Nanobody variants against a Bacillales Nudix hydrolase domain-containing protein

The target is a Nudix hydrolase domain-containing protein from Bacillales, possibly a single domain of it: MQGIYFINEQIHINGLSLDESSVFQQAALKEYMEERGITPVKLNPYQLHQHYTIPHALLYDLRLHKRQVDCLMMYSNESIEDFATTYPARWLILKSYFDRIMTAV

The starting nanobody, numbered sequentially along its chain, is: EVQLVESGGGLVQPGGSLTLSCAASGFTFSDYIMAWYRQAPGKKRELVAGVTRLGLTFYMDSVKGRFTISRDNAKNSVYLQMNSLRAEDTAVYYCAAILWGLKTTVYWGQGTLVTVSS

The predicted pose of the binder on its target:
Amino acid sequence: MQGIYFINEQIHINGLSLDESSVFQQAALKEYMEERGITPVKLNPYQLHQHYTIPHALLYDLRLHKRQVDCLMMYSNESIEDFATTYPARWLILKSYFDRIMTAV
Amino acid sequence: EVQLVESGGGLVQPGGSLTLSCAASGFTFSDYIMAWYRQAPGKKRELVAGVTRLGLTFYMDSVKGRFTISRDNAKNSVYLQMNSLRAEDTAVYYCAAILWGLKTTVYWGQGTLVTVSS
């Protein structure tokens, strides 16, 4: 199974600072993928990290490559809530590129 | 009764090394993420390093390459090997046990003082 994982650098999981929250989300998702045999996918070869942090950038890359991916992974529903609420049509389009949306918690 | 007991703190010169230990009891150790935090005088407590249930390690940038976290589930213990110590590493170091779920639970130790001074 191949997946894309998303880190929200703008949320304070467990009351952690933004930097600590980002590191913690990355560790949790790497463990989640290892437990389930999920291989991370990189759509953009110039992407610095194996993960996305901006939903608009992910949507742009998905539309550019017209690529279906097995799953989108995030730490929790809070990770995408602001995007989903603010841009519901874009969220629906983004979800259409994935067979499923998965959360670590 | 959950207990986390840190040990191994002390006075060390810059460039020196120190190993912190944390002995845990009162919970199923292998189910928890284990972490070290530190608090310098006048500053907020900050994450230093952690190790997941499956043994994946993570570090804040300020300590990468100098500190190594490890866990021994058979001994219910977590360790922090600190090398190339600097004055800015001076802090009280706390062991933490973290359980994810609908409500995240964090247990804290009492802390052990590390002083890096000439």

All structures and binding effects described here are computed, not measured.

Versus the starting design, the first parent, the L54Y and W100Y variant is probably the weaker binder. In the parent, binder Leu54 in CDR2 lies against target Glu31 and Glu35, and Trp100 in CDR3 against target Phe24. The variant cannot be placed reliably, so neither tyrosine can be singled out.

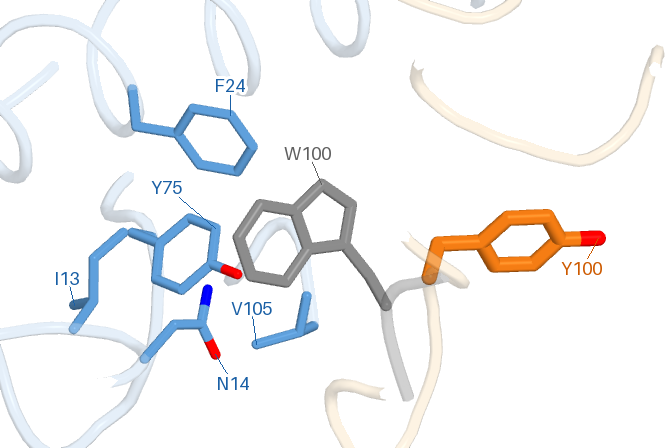
W100Y overlaid on the parent's pose near target Asn14, Phe24 and Tyr75, with the old side chain gray, the new one orange and target residues blue. Each close-up shows one of several predicted models, with close polar atoms joined by dashes; a bond that most other predictions lack is treated as absent in the text.

According to the prediction, I33D with L56R makes the binder worse at holding the target. Binder Ile33 in CDR1 rests on target Phe24, and Leu56 on target Lys30 and Glu31. The new contacts are uncertain, but aspartate is a poor partner for an aromatic face, and arginine may be repelled by Lys30.

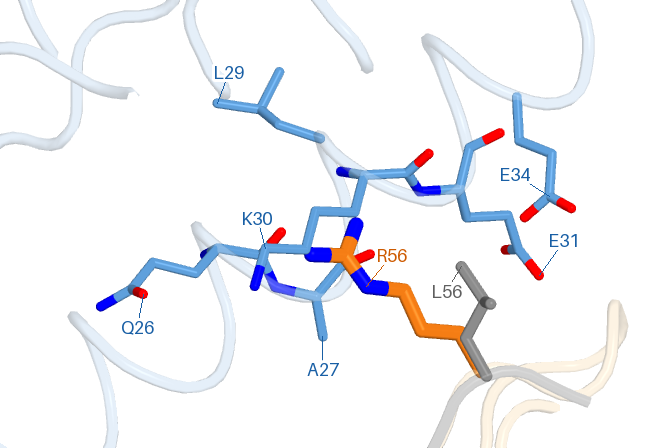
L56R overlaid on the parent's pose, beside target Lys30, Glu31 and Glu34.

Carrying F58D and T104R, the binder is expected to attach less firmly. Binder Phe58 covers a nonpolar patch of target helix formed by Val23, Phe24 and Ala27, while Thr104 hydrogen-bonds to target Asn14. No dependable structure emerges, though burying a charge on that patch is a plausible cost.

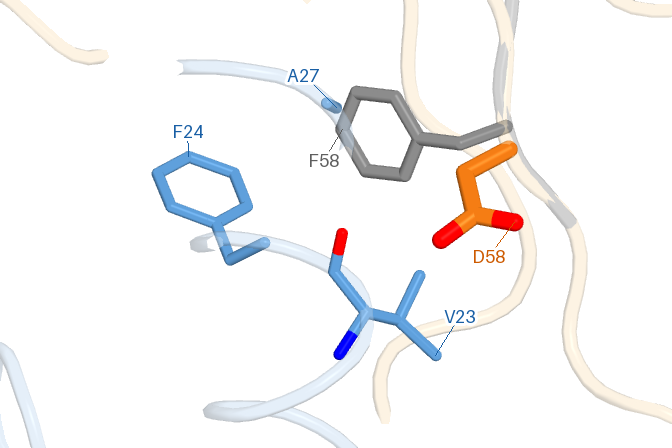
F58D in the parent's pose, with target Val23, Phe24 and Ala27.

With R53L and F58V, the modelled interaction is undermined. Leucine cannot make the salt bridges from binder Arg53 to target Glu31 and Glu35, and valine offers the nonpolar patch less surface than phenylalanine. Either loss could matter, and the variant's placement is unresolved.

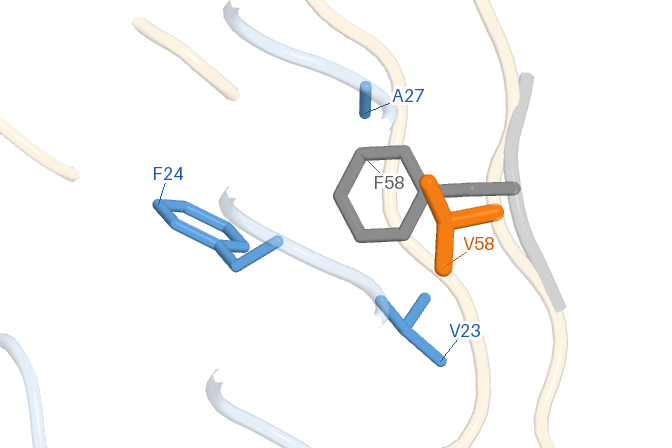
F58V superimposed on the parent, facing target Val23, Phe24 and Ala27.

Predicted binding by the I33W and T104V variant surpasses that of the parent. Where binder Ile33 meets only target Phe24, Trp33 also reaches Ala27, Ala28 and Glu31 and hydrogen-bonds to the glutamate. The small alanines probably leave room for a broad ring. Binder Val104 keeps threonine's packing against target Asn14 but loses its hydrogen bond. The contacts point toward tryptophan, but the edits are not separated, and both pass into the new parent.

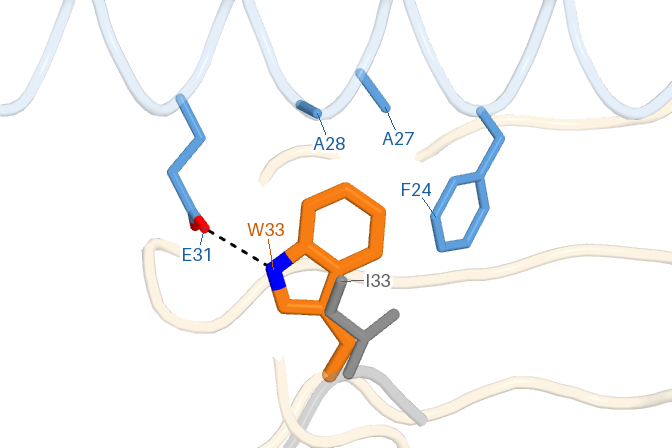
I33W with target Phe24, Ala27, Ala28 and Glu31.

For W33K with V104L, computed affinity is greatly diminished. Lysine might pair with target Glu31, but it lacks the flat surface that binder Trp33 lays along the helix. Leucine also adds bulk near target Asn14. Without a trustworthy structure, both explanations are tentative.

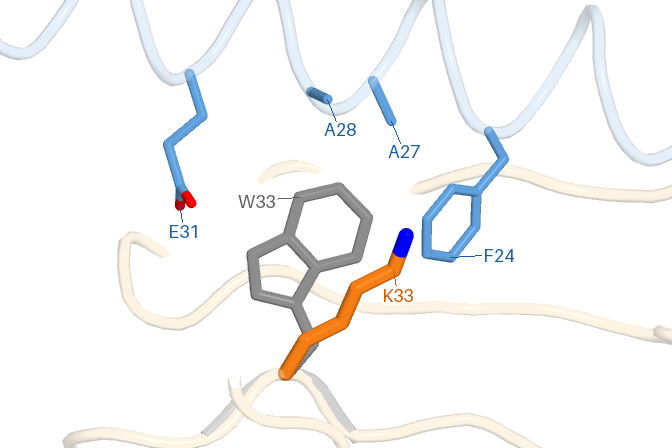
W33K placed in the parent's pose, among target Phe24, Ala27, Ala28 and Glu31.

Versus the parent, the W33L and F58I variant is probably a much weaker binder. Both binder rings around target Phe24 and Ala27 give way to smaller branched side chains, and no convincing binding position remains. Hydrophobicity alone seems insufficient at one or both sites.

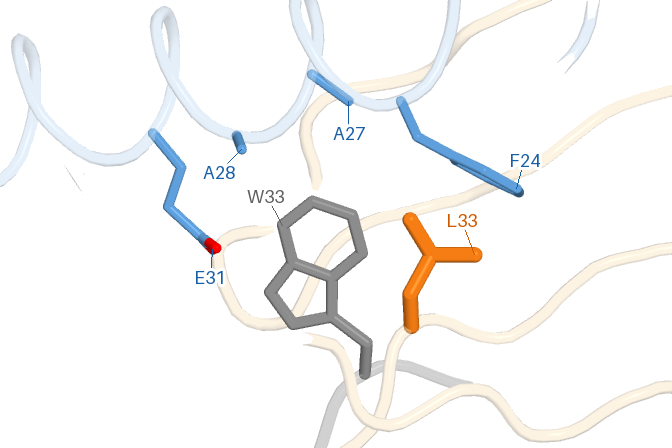
W33L beside target Phe24, Ala27, Ala28 and Glu31.

The prediction is that W33M with L56N makes the binder far worse at holding the target. Binder Met33 keeps only the contact with target Phe24. Binder Asn56 stays on target Lys30 and hydrogen-bonds to Glu34, but leaves Glu31. Elsewhere, binder Thr52 loses its hydrogen bond to target Glu31, and Leu54 its contact with target Glu35. The new bond apparently cannot offset these losses.

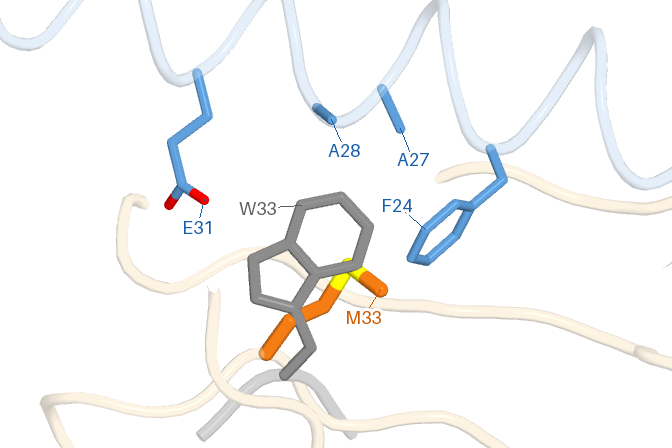
W33M alongside target Phe24, Ala27, Ala28 and Glu31.

Carrying T52K, the binder is predicted to attach far less firmly. Binder Thr52 sits against target Glu31 and hydrogen-bonds to it. Lysine has the complementary charge, yet the variant finds no reliable fit, which suggests that the space is too tight for a long side chain.

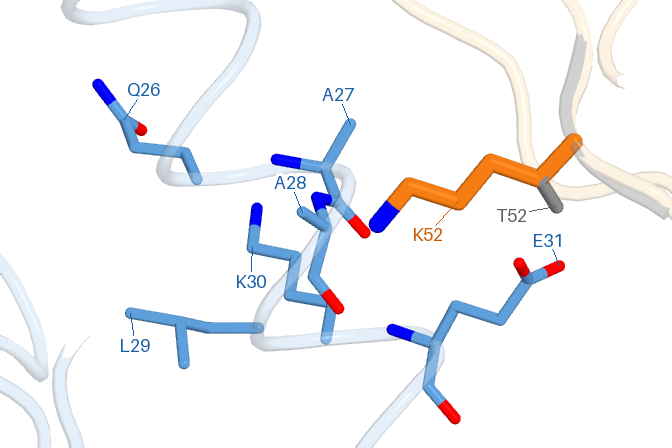
T52K overlaid on the parent's pose, near target Ala27, Lys30 and Glu31.

With G101Y, the computed interaction is essentially undisturbed. Binder Gly101 only grazes target Val105, and Tyr101 only grazes target Glu31, so the ring seems to find little to hold. The parent keeps glycine.

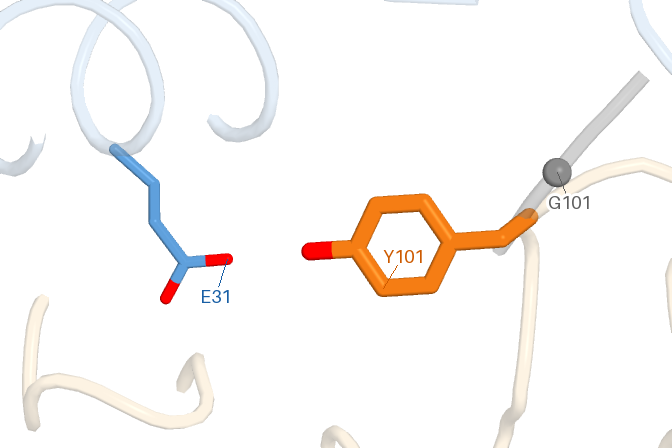
G101Y with target Glu31.

Modelled binding by the L56D and L102I variant exceeds the parent's. Binder Asp56 retains leucine's packing against target Lys30 and adds a salt bridge to it, although it leaves Glu31 and lies near the like-charged target Glu34. Binder Ile102 makes less contact with target Val105 than leucine does. Binder Thr52 also disengages from Glu31, and Leu54 loses its backbone hydrogen bond there. The charge pairing may outweigh these costs, and both edits are carried forward.

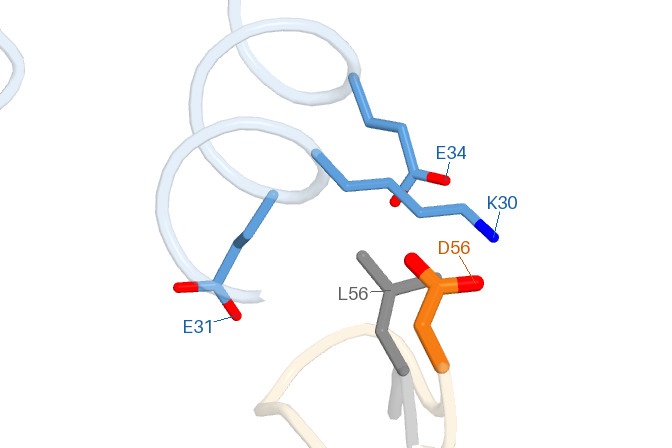
L56D with target Lys30, Glu31 and Glu34.

For D56A, predicted affinity falls far below the new parent's. The variant has no dependable placement, but this single edit shows that binder position 56 matters. Alanine offers target Lys30 neither aspartate's charge nor leucine's packing surface, and relieving any repulsion from target Glu34 apparently does not compensate.

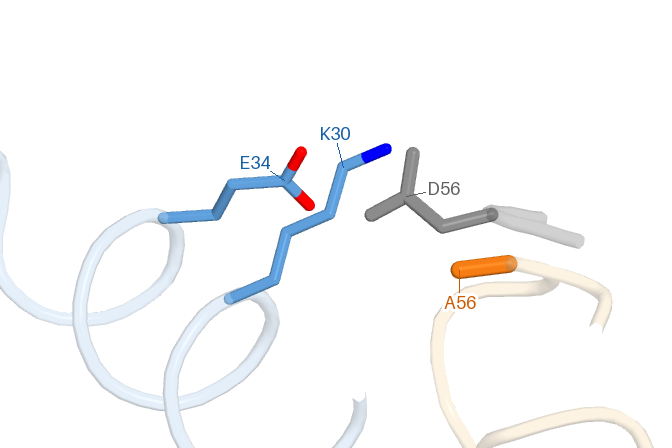
D56A near target Lys30 and Glu34.

Against the parent, the R53K and L54V variant is predicted to be much the weaker binder. Binder Lys53 keeps the backbone hydrogen bond to target Glu31 and the salt bridge to Glu35, but not arginine's salt bridge to Glu31. Binder Val54 merely brushes target Glu31 and Glu34, whereas leucine rests on Glu31. These conservative edits together seem to loosen the grip on the acidic patch.

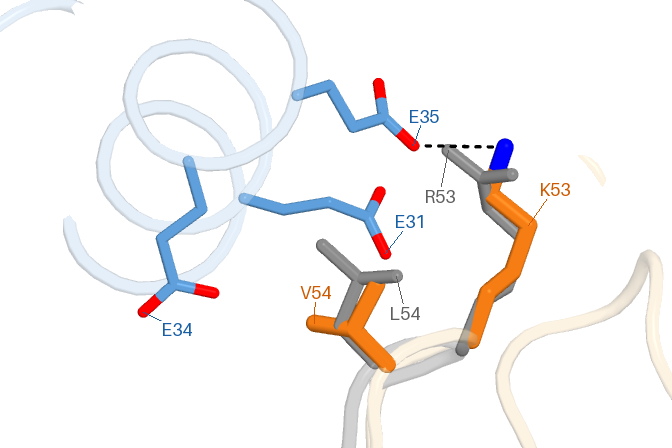
R53K and L54V with target Glu31, Glu34 and Glu35.

According to the prediction, L54F with D56S leaves the binder far worse at holding the target. Serine gives up the salt bridge to target Lys30, and phenylalanine puts a rigid ring where leucine meets target Glu31. The resulting geometry is uncertain, so the loss cannot be apportioned.

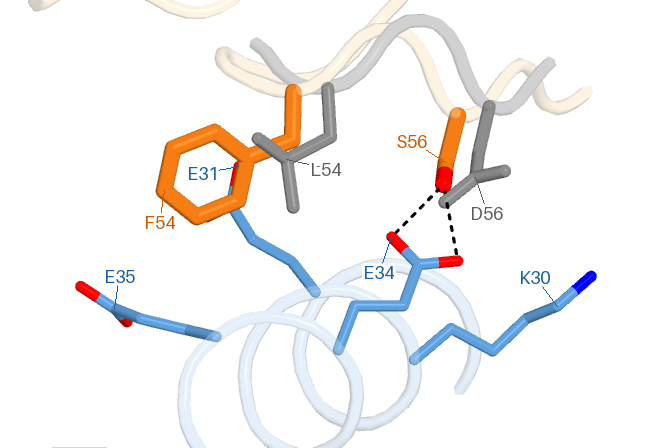
L54F and D56S with target Lys30, Glu31, Glu34 and Glu35.

Carrying I102L, the binder is expected to attach about as firmly as the parent. Restoring leucine turns a glancing contact with target Val105 into closer packing, to no clear benefit. This implies that L56D accounts for the earlier gain made alongside L102I. The parent keeps Ile102.

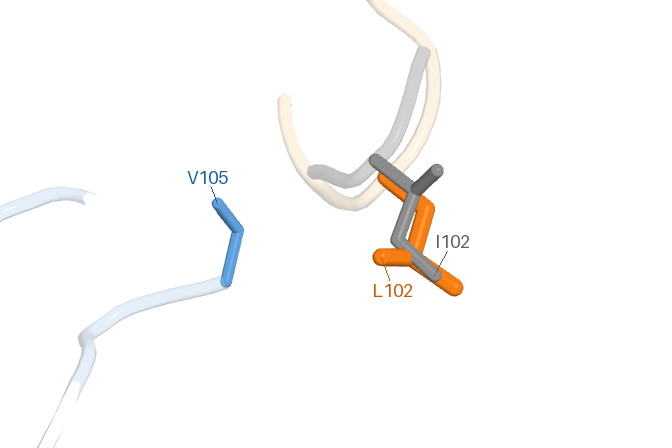
I102L beside target Val105.

Due to W100L, the predicted interaction is reinforced. Binder Trp100 contacts target Phe24, Ala28, Tyr75, Ala104 and Val105, whereas Leu100 meets only Phe24. However, backbone hydrogen bonds appear from binder Gly101 to target Tyr75 and from binder Val104 to target Asn14, and binder Leu54 regains target Glu35. The smaller side chain may let CDR3 settle against the target's loops. This variant becomes the parent.

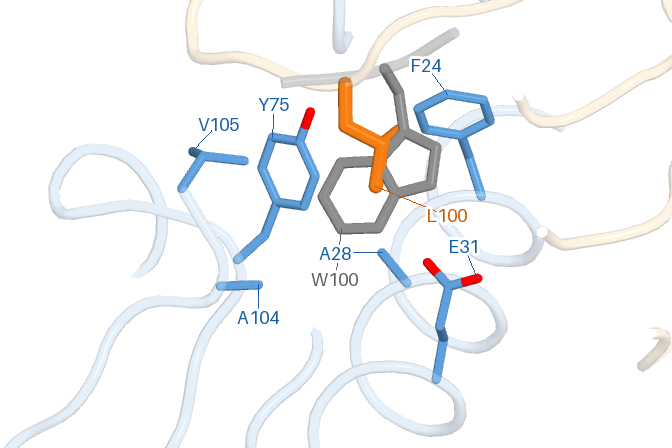
W100L with target Phe24, Ala28, Tyr75 and Val105.

Computed binding by the L54N and F58L variant trails the parent's by a wide margin. Binder Leu54 spans target Glu31, Glu34 and Glu35, and Phe58 covers target Val23 and Ala27. The variant cannot be positioned with confidence, but both edits remove nonpolar surface that probably supports this packing.

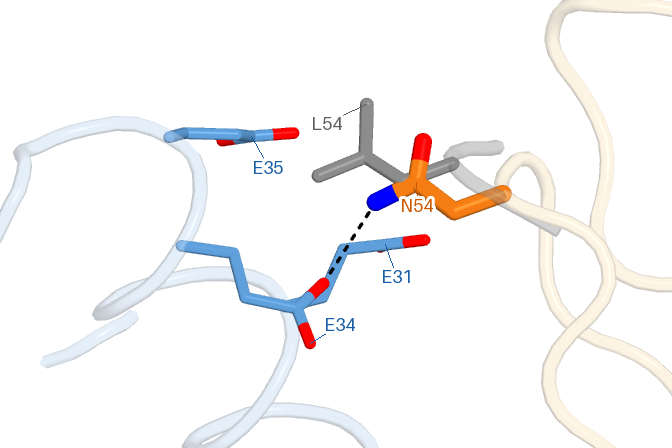
L54N near target Glu31, Glu34 and Glu35.

For L100R with G101E, expected affinity is sharply diminished. Binder Arg100 keeps target Phe24, adds Ala28 and forms a salt bridge with Glu31. Binder Glu101, however, loses the backbone bond to target Tyr75 and only skims Val105. The backbone bond from binder Val104 to target Asn14 also goes, as does the packing of binder Arg53 on Glu31 and Leu54 on Glu35. An added salt bridge seems a poor trade for unsettling both loops.

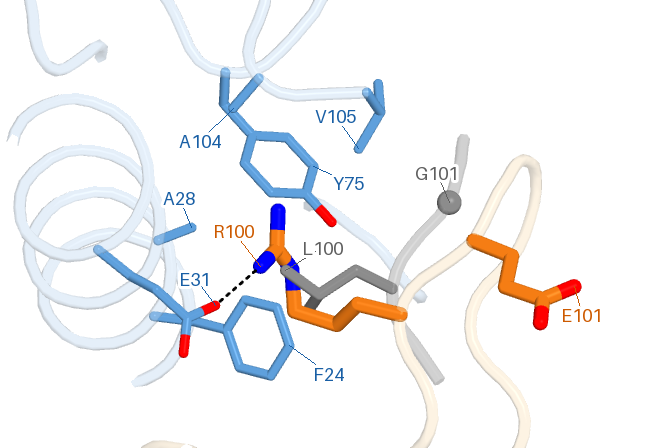
L100R and G101E with target Phe24, Ala28, Glu31, Tyr75 and Val105.

The best design overall carries I33W, L56D, W100L, L102I and T104V. It is predicted to bind far better than the start, with moderate confidence in its modelled interface. Its sequence is: EVQLVESGGGLVQPGGSLTLSCAASGFTFSDYWMAWYRQAPGKKRELVAGVTRLGDTFYMDSVKGRFTISRDNAKNSVYLQMNSLRAEDTAVYYCAAILLGIKVTVYWGQGTLVTVSS

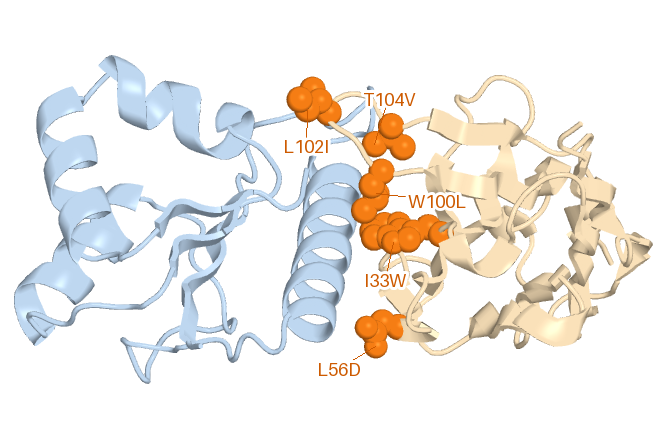
The whole final complex, with the target pale blue, the binder pale orange and side chains that differ from the start as orange spheres.

The predictions favor a binder that covers the target's nonpolar helical face at Val23, Phe24, Ala27 and Ala28 with aromatic side chains, here Trp33 and Phe58. Further along, they favor binder Arg53 to bridge target Glu31 and Glu35, Leu54 to lie against those glutamates, and a compact residue such as threonine at 52. The preferences at 33, 53, 54 and 58 rest on paired edits. Binder Asp56 beside target Lys30 has more direct support, although its salt bridge is absent from the final model and target Glu34 remains close. Framework Leu47 and Met60 meet the target around Glu20 but are untested.

In CDR3, the predictions favor leucine over tryptophan at 100, with backbone hydrogen bonds from Gly101 and Val104 to target Tyr75 and Asn14, while position 102 accepts leucine or isoleucine. They disfavor lysine at 52, alanine at 56, variants that give up the rings at 33 or 58, and new charges that come at the expense of the loop's backbone bonds.